The starting design was a nanobody (VHH) directed at a DUF7793 domain-containing protein from Oceanospirillales. Nothing here rests on binding measurements: every structure and outcome was computed. Residues are numbered sequentially along each chain, not by an antibody scheme.

Target: MAMGDRPVSWLTEDGILCHDLTGYRHLSMDLIRYLSRQHVLLTDGRPARVMVLADDLLTVDFEVQLFASRAWVSKLIASLAVVCHSFVIQHLTSMFISYHAPSYPVRVFTCRQEAEDWSRSVTEPDKR

Starting nanobody: QVQLQESGGGLVQPGGSLRLSCAASGDTSDVFLNGWYRQAPGHQRELVAVKFDENFTDYTESVKGRFTISRDNARKMVYLQMNSLKPEDTAVYYCNAGSVSGPNRLKGWRGYWGQGTQVTVSS

Predicted starting complex, target first:
Amino acid sequence: MAMGDRPVSWLTEDGILCHDLTGYRHLSMDLIRYLSRQHVLLTDGRPARVMVLADDLLTVDFEVQLFASRAWVSKLIASLAVVCHSFVIQHLTSMFISYHAPSYPVRVFTCRQEAEDWSRSVTEPDKR
Amino acid sequence: QVQLQESGGGLVQPGGSLRLSCAASGDTSDVFLNGWYRQAPGHQRELVAVKFDENFTDYTESVKGRFTISRDNARKMVYLQMNSLKPEDTAVYYCNAGSVSGPNRLKGWRGYWGQGTQVTVSS
Repeated sequence: MAMGDRPVSWLTEDGILCHDLTGYRHLSMDLIRYLSRQHVLLTDGRPARVMVLADDLLTVDFEVQLFASRAWVSKLIASLAVVCHSFVIQHLTSMFISYHAPSYPVRVFTCRQEAEDWSRSVTEPDKR
Repeated sequence: QVQLQESGGGLVQPGGSLRLSCAASGDTSDVFLNGWYRQAPGHQRELVAVKFDENFTDYTESVKGRFTISRDNARKMVYLQMNSLKPEDTAVYYCNAGSVSGPNRLKGWRGYWGQGTQVTVSS
């Protein structure tokens, strides 16, 4: 690992839970366990809009995809925004949506601000 | 309406053991127990143990190998077995649970905390 011991996680002022995975090429069960722990710590176990900065990711373990789609995890994730320029991660995210059918909205962005804007809008019910 | 009640705390000597219990009562059909937190005087509350599902359990580093979380879904109980206790484990221990109703997780979320149970490890 070229980065420090752990990725950086934080809550924005309006409650978006952010994980910066810069420097991480692989999303392992150990890493997702750490991120899930940060989720519970930062939110006291509440659901949150989640944004992941994933520009350096190349691979995601199959068991991580199963973990992210399980019922208890879906109760903690109000939405998932993936920020990356990687075609590989864009494709993996599309397959995650199609084959694992998570119960929360998932979308890929190349711009962090657009991901934040979407996160704020998608978890409010359609006002129409 | 859900209530959480912790029990099993007390005063023990270093190296001793305690078993904490958390009972959920009331309308528990959609409740999931997250795990255990603790708070020592002058410190922020910290996560101790969480059980995400039957196959995924995690612990804060300082208790790994010494504490074991378990769950009895039929009785709506979660337990924390604490072995090889150290003075640094002294804290009030809280059980946490949540429930979600409706399609909007943020609007339909309810969080539950117990009153806490004191654990004191002192020679």

The nanobody lay across helices and loops of the target. In CDR2, F52 and F56 covered a patch including target S36, F67 and W72, and D58 formed a salt bridge with target R37. Framework Y37 and L47 rested on target V40, while framework R45 paired with target D44. CDR1 met target K75 through F32, and CDR3 gathered R105, L106 and W109 around target P47. Each round was compared with the reference, the best design up to then.

## Round 1: F56P+T57L

With F56P+T57L, predicted binding was about the same. The CDR2 phenylalanine had lain against target M29, R33 and F67, whereas proline only grazed R33, and L57 found no lasting partner. Binder F52 picked up target V40, which may have compensated. The starting design remained the reference.

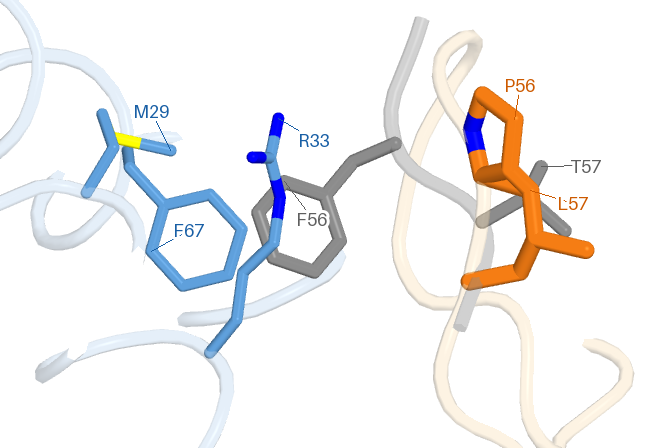
F56P+T57L near target M29, R33 and F67, with old side chains in gray, new ones in orange and target residues in blue. These views use one predicted model apiece and draw its polar contacts as dashes; a bond that most other predictions lack is treated as absent in the text.

## Round 2: N96D

N96D ranked lower and was dropped. N96, at the base of CDR3, had brushed target D44, and the variant could not be placed reliably on the target. Repulsion between neighbouring aspartates is a plausible cause.

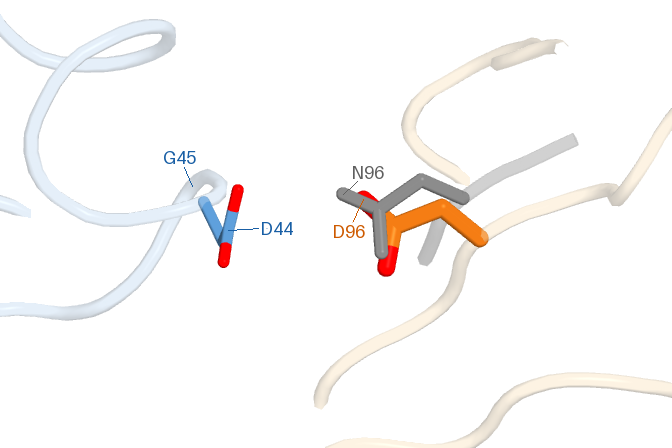
N96D near target D44 and G45.

## Round 3: F52V+T57N

F52V+T57N left the ranking essentially unchanged and was not kept. Valine retained target F67 but gave up S36 and W72, including the backbone hydrogen bond to W72, and N57 made no stable contact. The contacts do not explain why these losses cost so little.

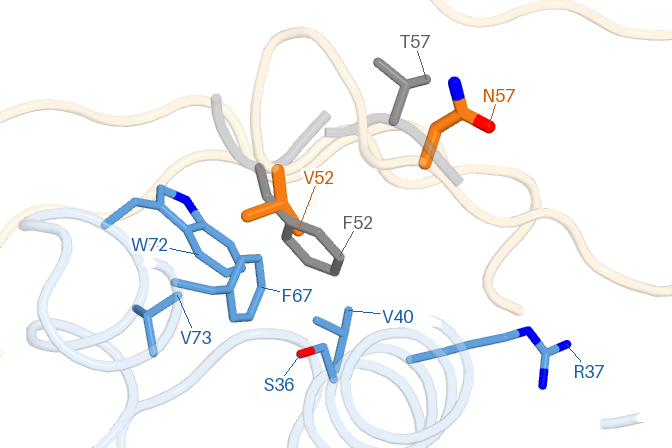
F52V+T57N near target S36, V40, F67 and W72.

## Round 4: G98I+K107D

G98I+K107D brought a large predicted gain and became the reference. In CDR3, G98 had no regular partner, but isoleucine settled against target G45, where the lack of a side chain leaves backbone open to cover. K107 had skimmed target E124 and P125, while D107 held no contact. Binder L33 also reached target G45, and F52 added target V40 and L76, although T60 lost its hydrogen bond to target R37. Fuller packing probably helped, but neither substitution was tested alone.

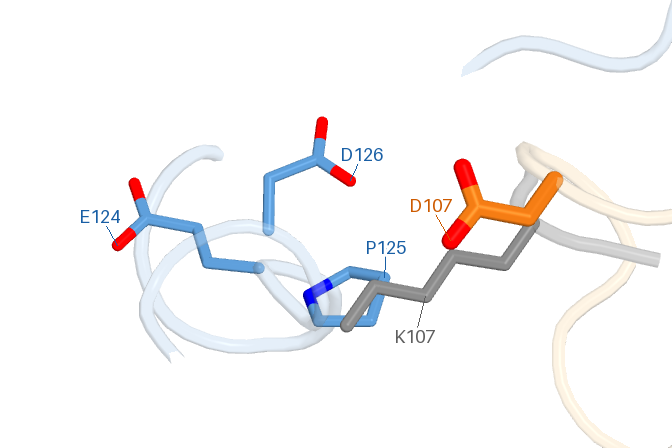
K107D near target E124, P125 and D126.

## Round 5: I98M

I98M was predicted to bind about as well as the reference, which stayed. Methionine kept target G45 and extended to R46. Either hydrophobic side chain apparently covered this loop adequately.

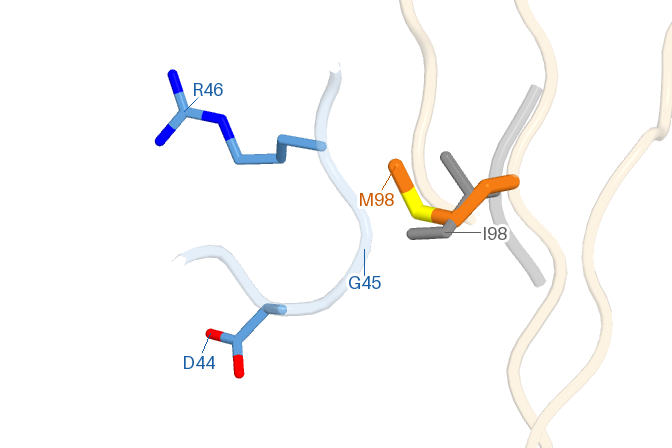
I98M near target D44, G45 and R46.

## Round 6: D53E+F56G

Predicted binding was weaker with D53E+F56G, and the pair was discarded. D53 in CDR2 had a salt bridge to target R70 and a hydrogen bond to W72. The longer glutamate still touched W72 but traded those bonds for a salt bridge to target K75. Glycine gave up all that F56 had covered: target R33, S36, F67 and W72. Either loss could have been responsible.

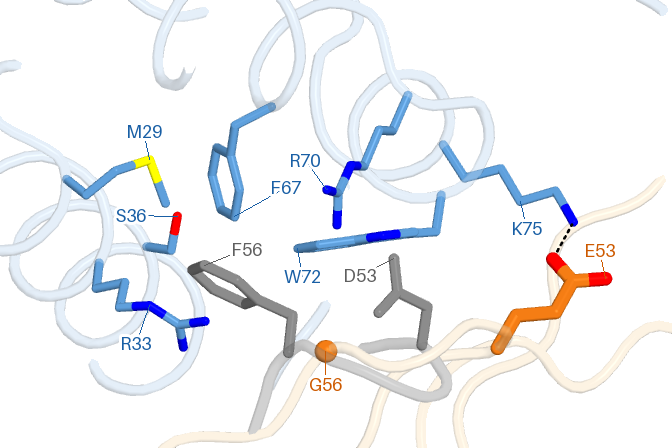
D53E+F56G near target R33, F67, R70, W72 and K75.

## Round 7: L33R

By the model, L33R was much less likely to bind, so leucine stayed. The CDR1 arginine kept the contact with target G45 and added a hydrogen bond to the backbone of D44. However, binder F52 lost target S36, and T57 and D58 lost target R33. The long, charged side chain may have shifted the nanobody enough to loosen CDR2.

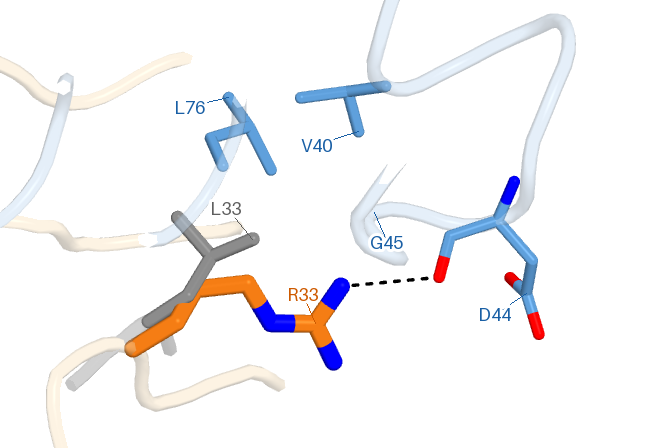
L33R near target V40, D44, G45 and L76.

## Round 8: F56L+I98P

F56L+I98P ranked far lower and was set aside. No dependable binding geometry emerged, so the new contacts are unknown. Proline may have distorted CDR3 where isoleucine had covered target G45, but the change at the F67 and W72 patch of the target could also have contributed.

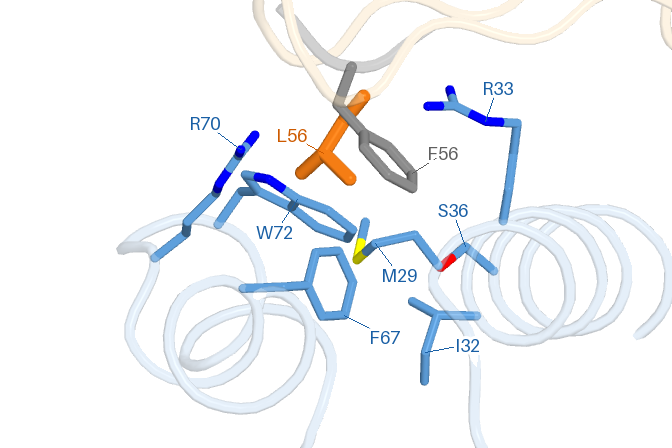
F56L near target R33, S36, F67 and W72, with the variant laid onto the earlier design's pose.

## Round 9: R105K+L106I

R105K+L106I made no real difference to predicted binding and was not adopted. Like arginine, lysine lay along target P47 and K75 and hydrogen-bonded to the backbone of S74 and I77, though it lost A78. Isoleucine kept target P47, A48 and A78 but not R49. These conservative changes preserved most of the local fit of CDR3.

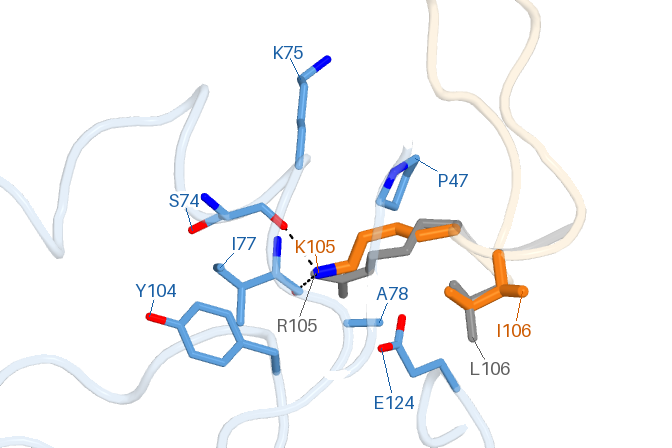
R105K+L106I near target P47, S74, K75, I77 and A78.

## Round 10: R105P

R105P was predicted to bind better and became the reference. Proline stayed against target P47 and K75, despite giving up A78 and the backbone hydrogen bonds. It may have stiffened CDR3, and it removed a positive charge beside target K75 that both arginine and lysine carried. Elsewhere, binder Y37 reached target D44, V100 lost target P47, and K64 came close to the like-charged target R37.

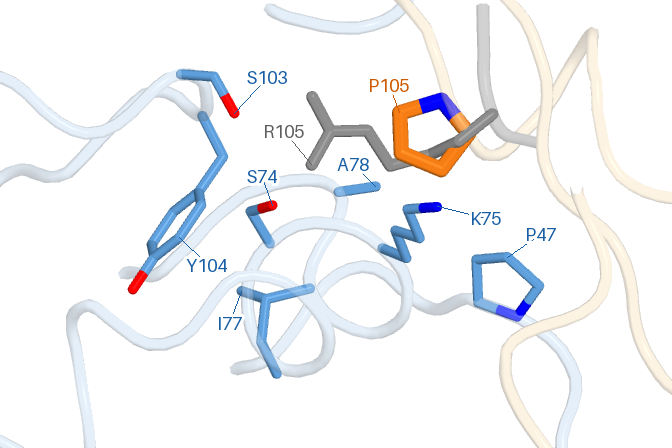
R105P near target P47, S74, K75, I77 and A78.

## Round 11: V100F

V100F caused a large predicted loss and was rejected. Both side chains at this CDR3 position touched target K75, but with phenylalanine, binder P105 lost K75, L33 moved from target G45 to L76, and Y37 left target D44. The ring was probably too bulky, and new contacts from binder F56 and W109 did not make up for the rearrangement.

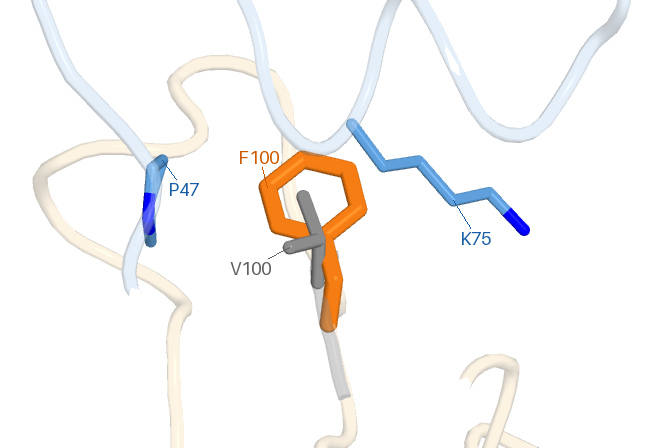
V100F near target P47 and K75.

## Round 12: F32Y+D53K

F32Y+D53K was predicted to bind worse, leaving the reference in place. Tyrosine kept target K75 and L76 and hydrogen-bonded to the backbone of G45, but lost W72. Lysine still touched target W72, without aspartate's bonds to it and to R70. Binder E54 took those bonds over, while L33 and Y37 lost target G45 and D44. A positive charge seems ill suited near target R70, though the hydroxyl may share the blame.

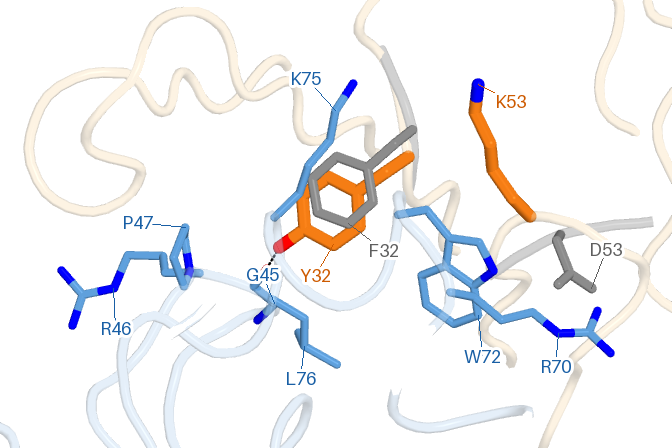
F32Y+D53K near target G45, R70, W72, K75 and L76.

## Round 13: N55E

N55E ranked level with the reference and was not carried forward. The CDR2 asparagine had no persistent contact, whereas glutamate formed a salt bridge with target R70. That arginine already had binder D53 as a partner, so another may have added little.

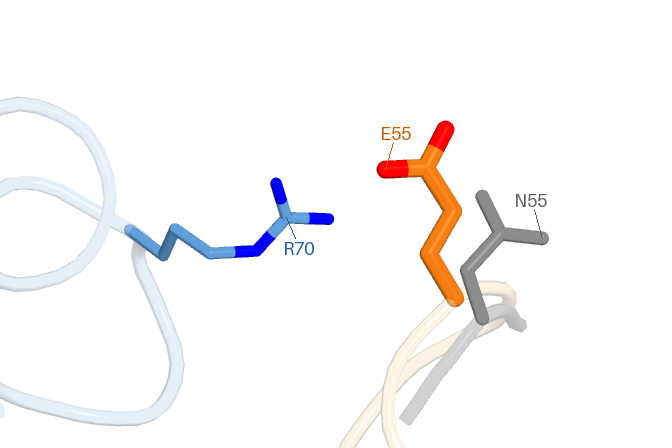
N55E near target R70.

## Round 14: F52L+N104L

Predicted binding was much weaker for F52L+N104L, which was dropped. F52 had spanned target S36, V40, W72 and L76, but leucine reached only W72, and binder F32 and L33 also lost contacts. Position 104 merely shifted from grazing target T123 to grazing E124. Lost packing at 52 is the likelier cause, though it was not isolated, and valine had been tolerated there in the starting design.

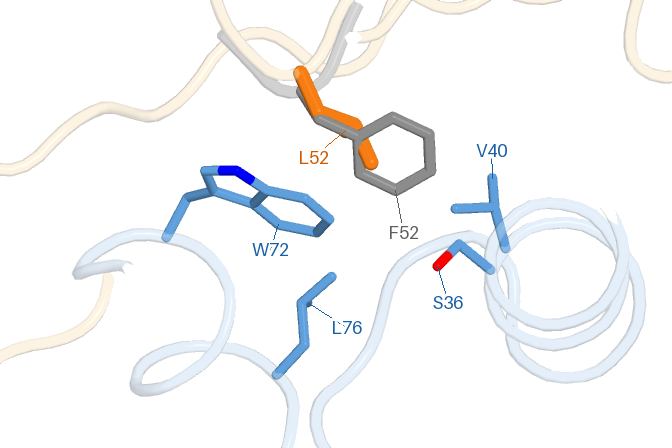
F52L near target S36, V40, W72 and L76.

## Round 15: F56E+T57A

F56E+T57A gave a predicted gain and became the reference. Glutamate gave up target S36 and W72 but stayed against R33 and F67, and formed salt bridges with R33 and R70. Binder D53 lost its own bridge to R70, and A57 lacked the backbone hydrogen bond that T57 had made to target R33. An acid between these arginines plausibly suited the site better than a ring, although alanine's share is unknown.

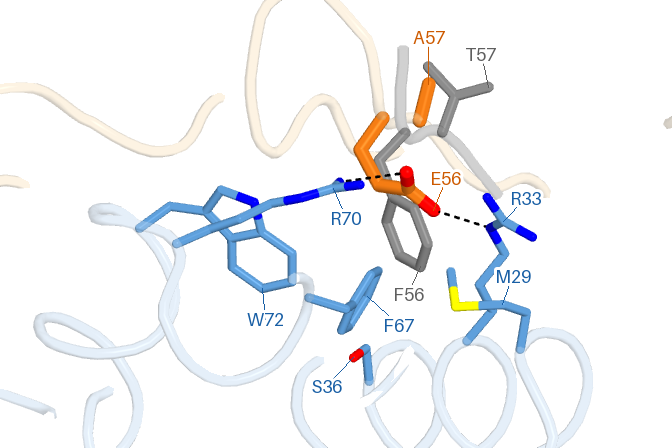
F56E+T57A near target R33, F67, R70 and W72.

## Round 16: N104K

With N104K, the design was about as likely to bind, by the model, and the reference stood. Lysine exchanged a hydrogen bond to the backbone of target T123 for a salt bridge with D126, while binder L106 lost target A48. Near the target's chain end, this appeared to be an even trade.

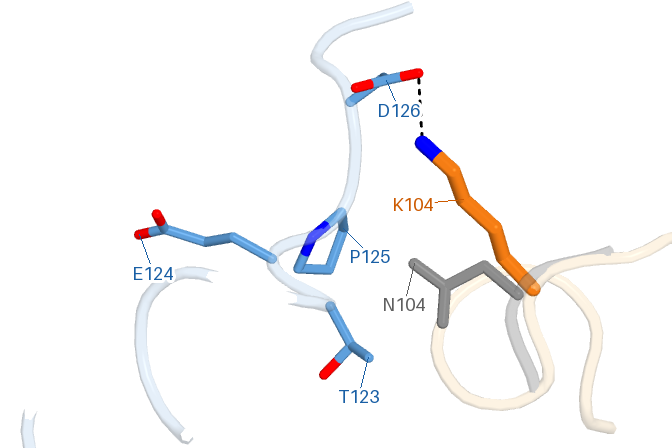
N104K near target T123, E124, P125 and D126.

## The best design

The round 15 design, carrying F56E+T57A+G98I+R105P+K107D, was the best overall. It ranked far higher than the start, and its interface was predicted with confidence.

Final nanobody: QVQLQESGGGLVQPGGSLRLSCAASGDTSDVFLNGWYRQAPGHQRELVAVKFDENEADYTESVKGRFTISRDNARKMVYLQMNSLKPEDTAVYYCNAISVSGPNPLDGWRGYWGQGTQVTVSS

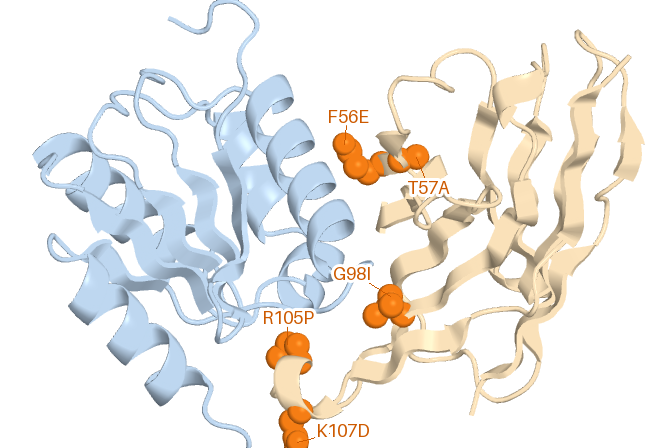
The whole final complex, with the target in pale blue, the binder in pale orange and side chains that differ from the start as orange spheres.

## What this target wants

The predictions favored hydrophobic cover over the middle of the site: binder F52 across target V40, W72 and L76, F32 against target W72, K75 and L76, and L33 with isoleucine or methionine at 98 over target G45. Around target P47 and K75, they favored a compact V100 and a proline at 105, supported by L106 and W109.

Along the target's arginines, they favored acids in CDR2, with E56 between target R33 and R70, D58 at target R37, and D53 nearby bonding to target W72. Framework R45 supplied the counter-charge for target D44.

The predictions argued against an acid at binder 96, arginine at 33 and a bulky ring at 100. Replacing D53, shrinking F52 in the improved designs and placing proline at 98 also looked risky, though each was tested only in a pair. Extra salt bridges from 55 or 104 brought no predicted benefit.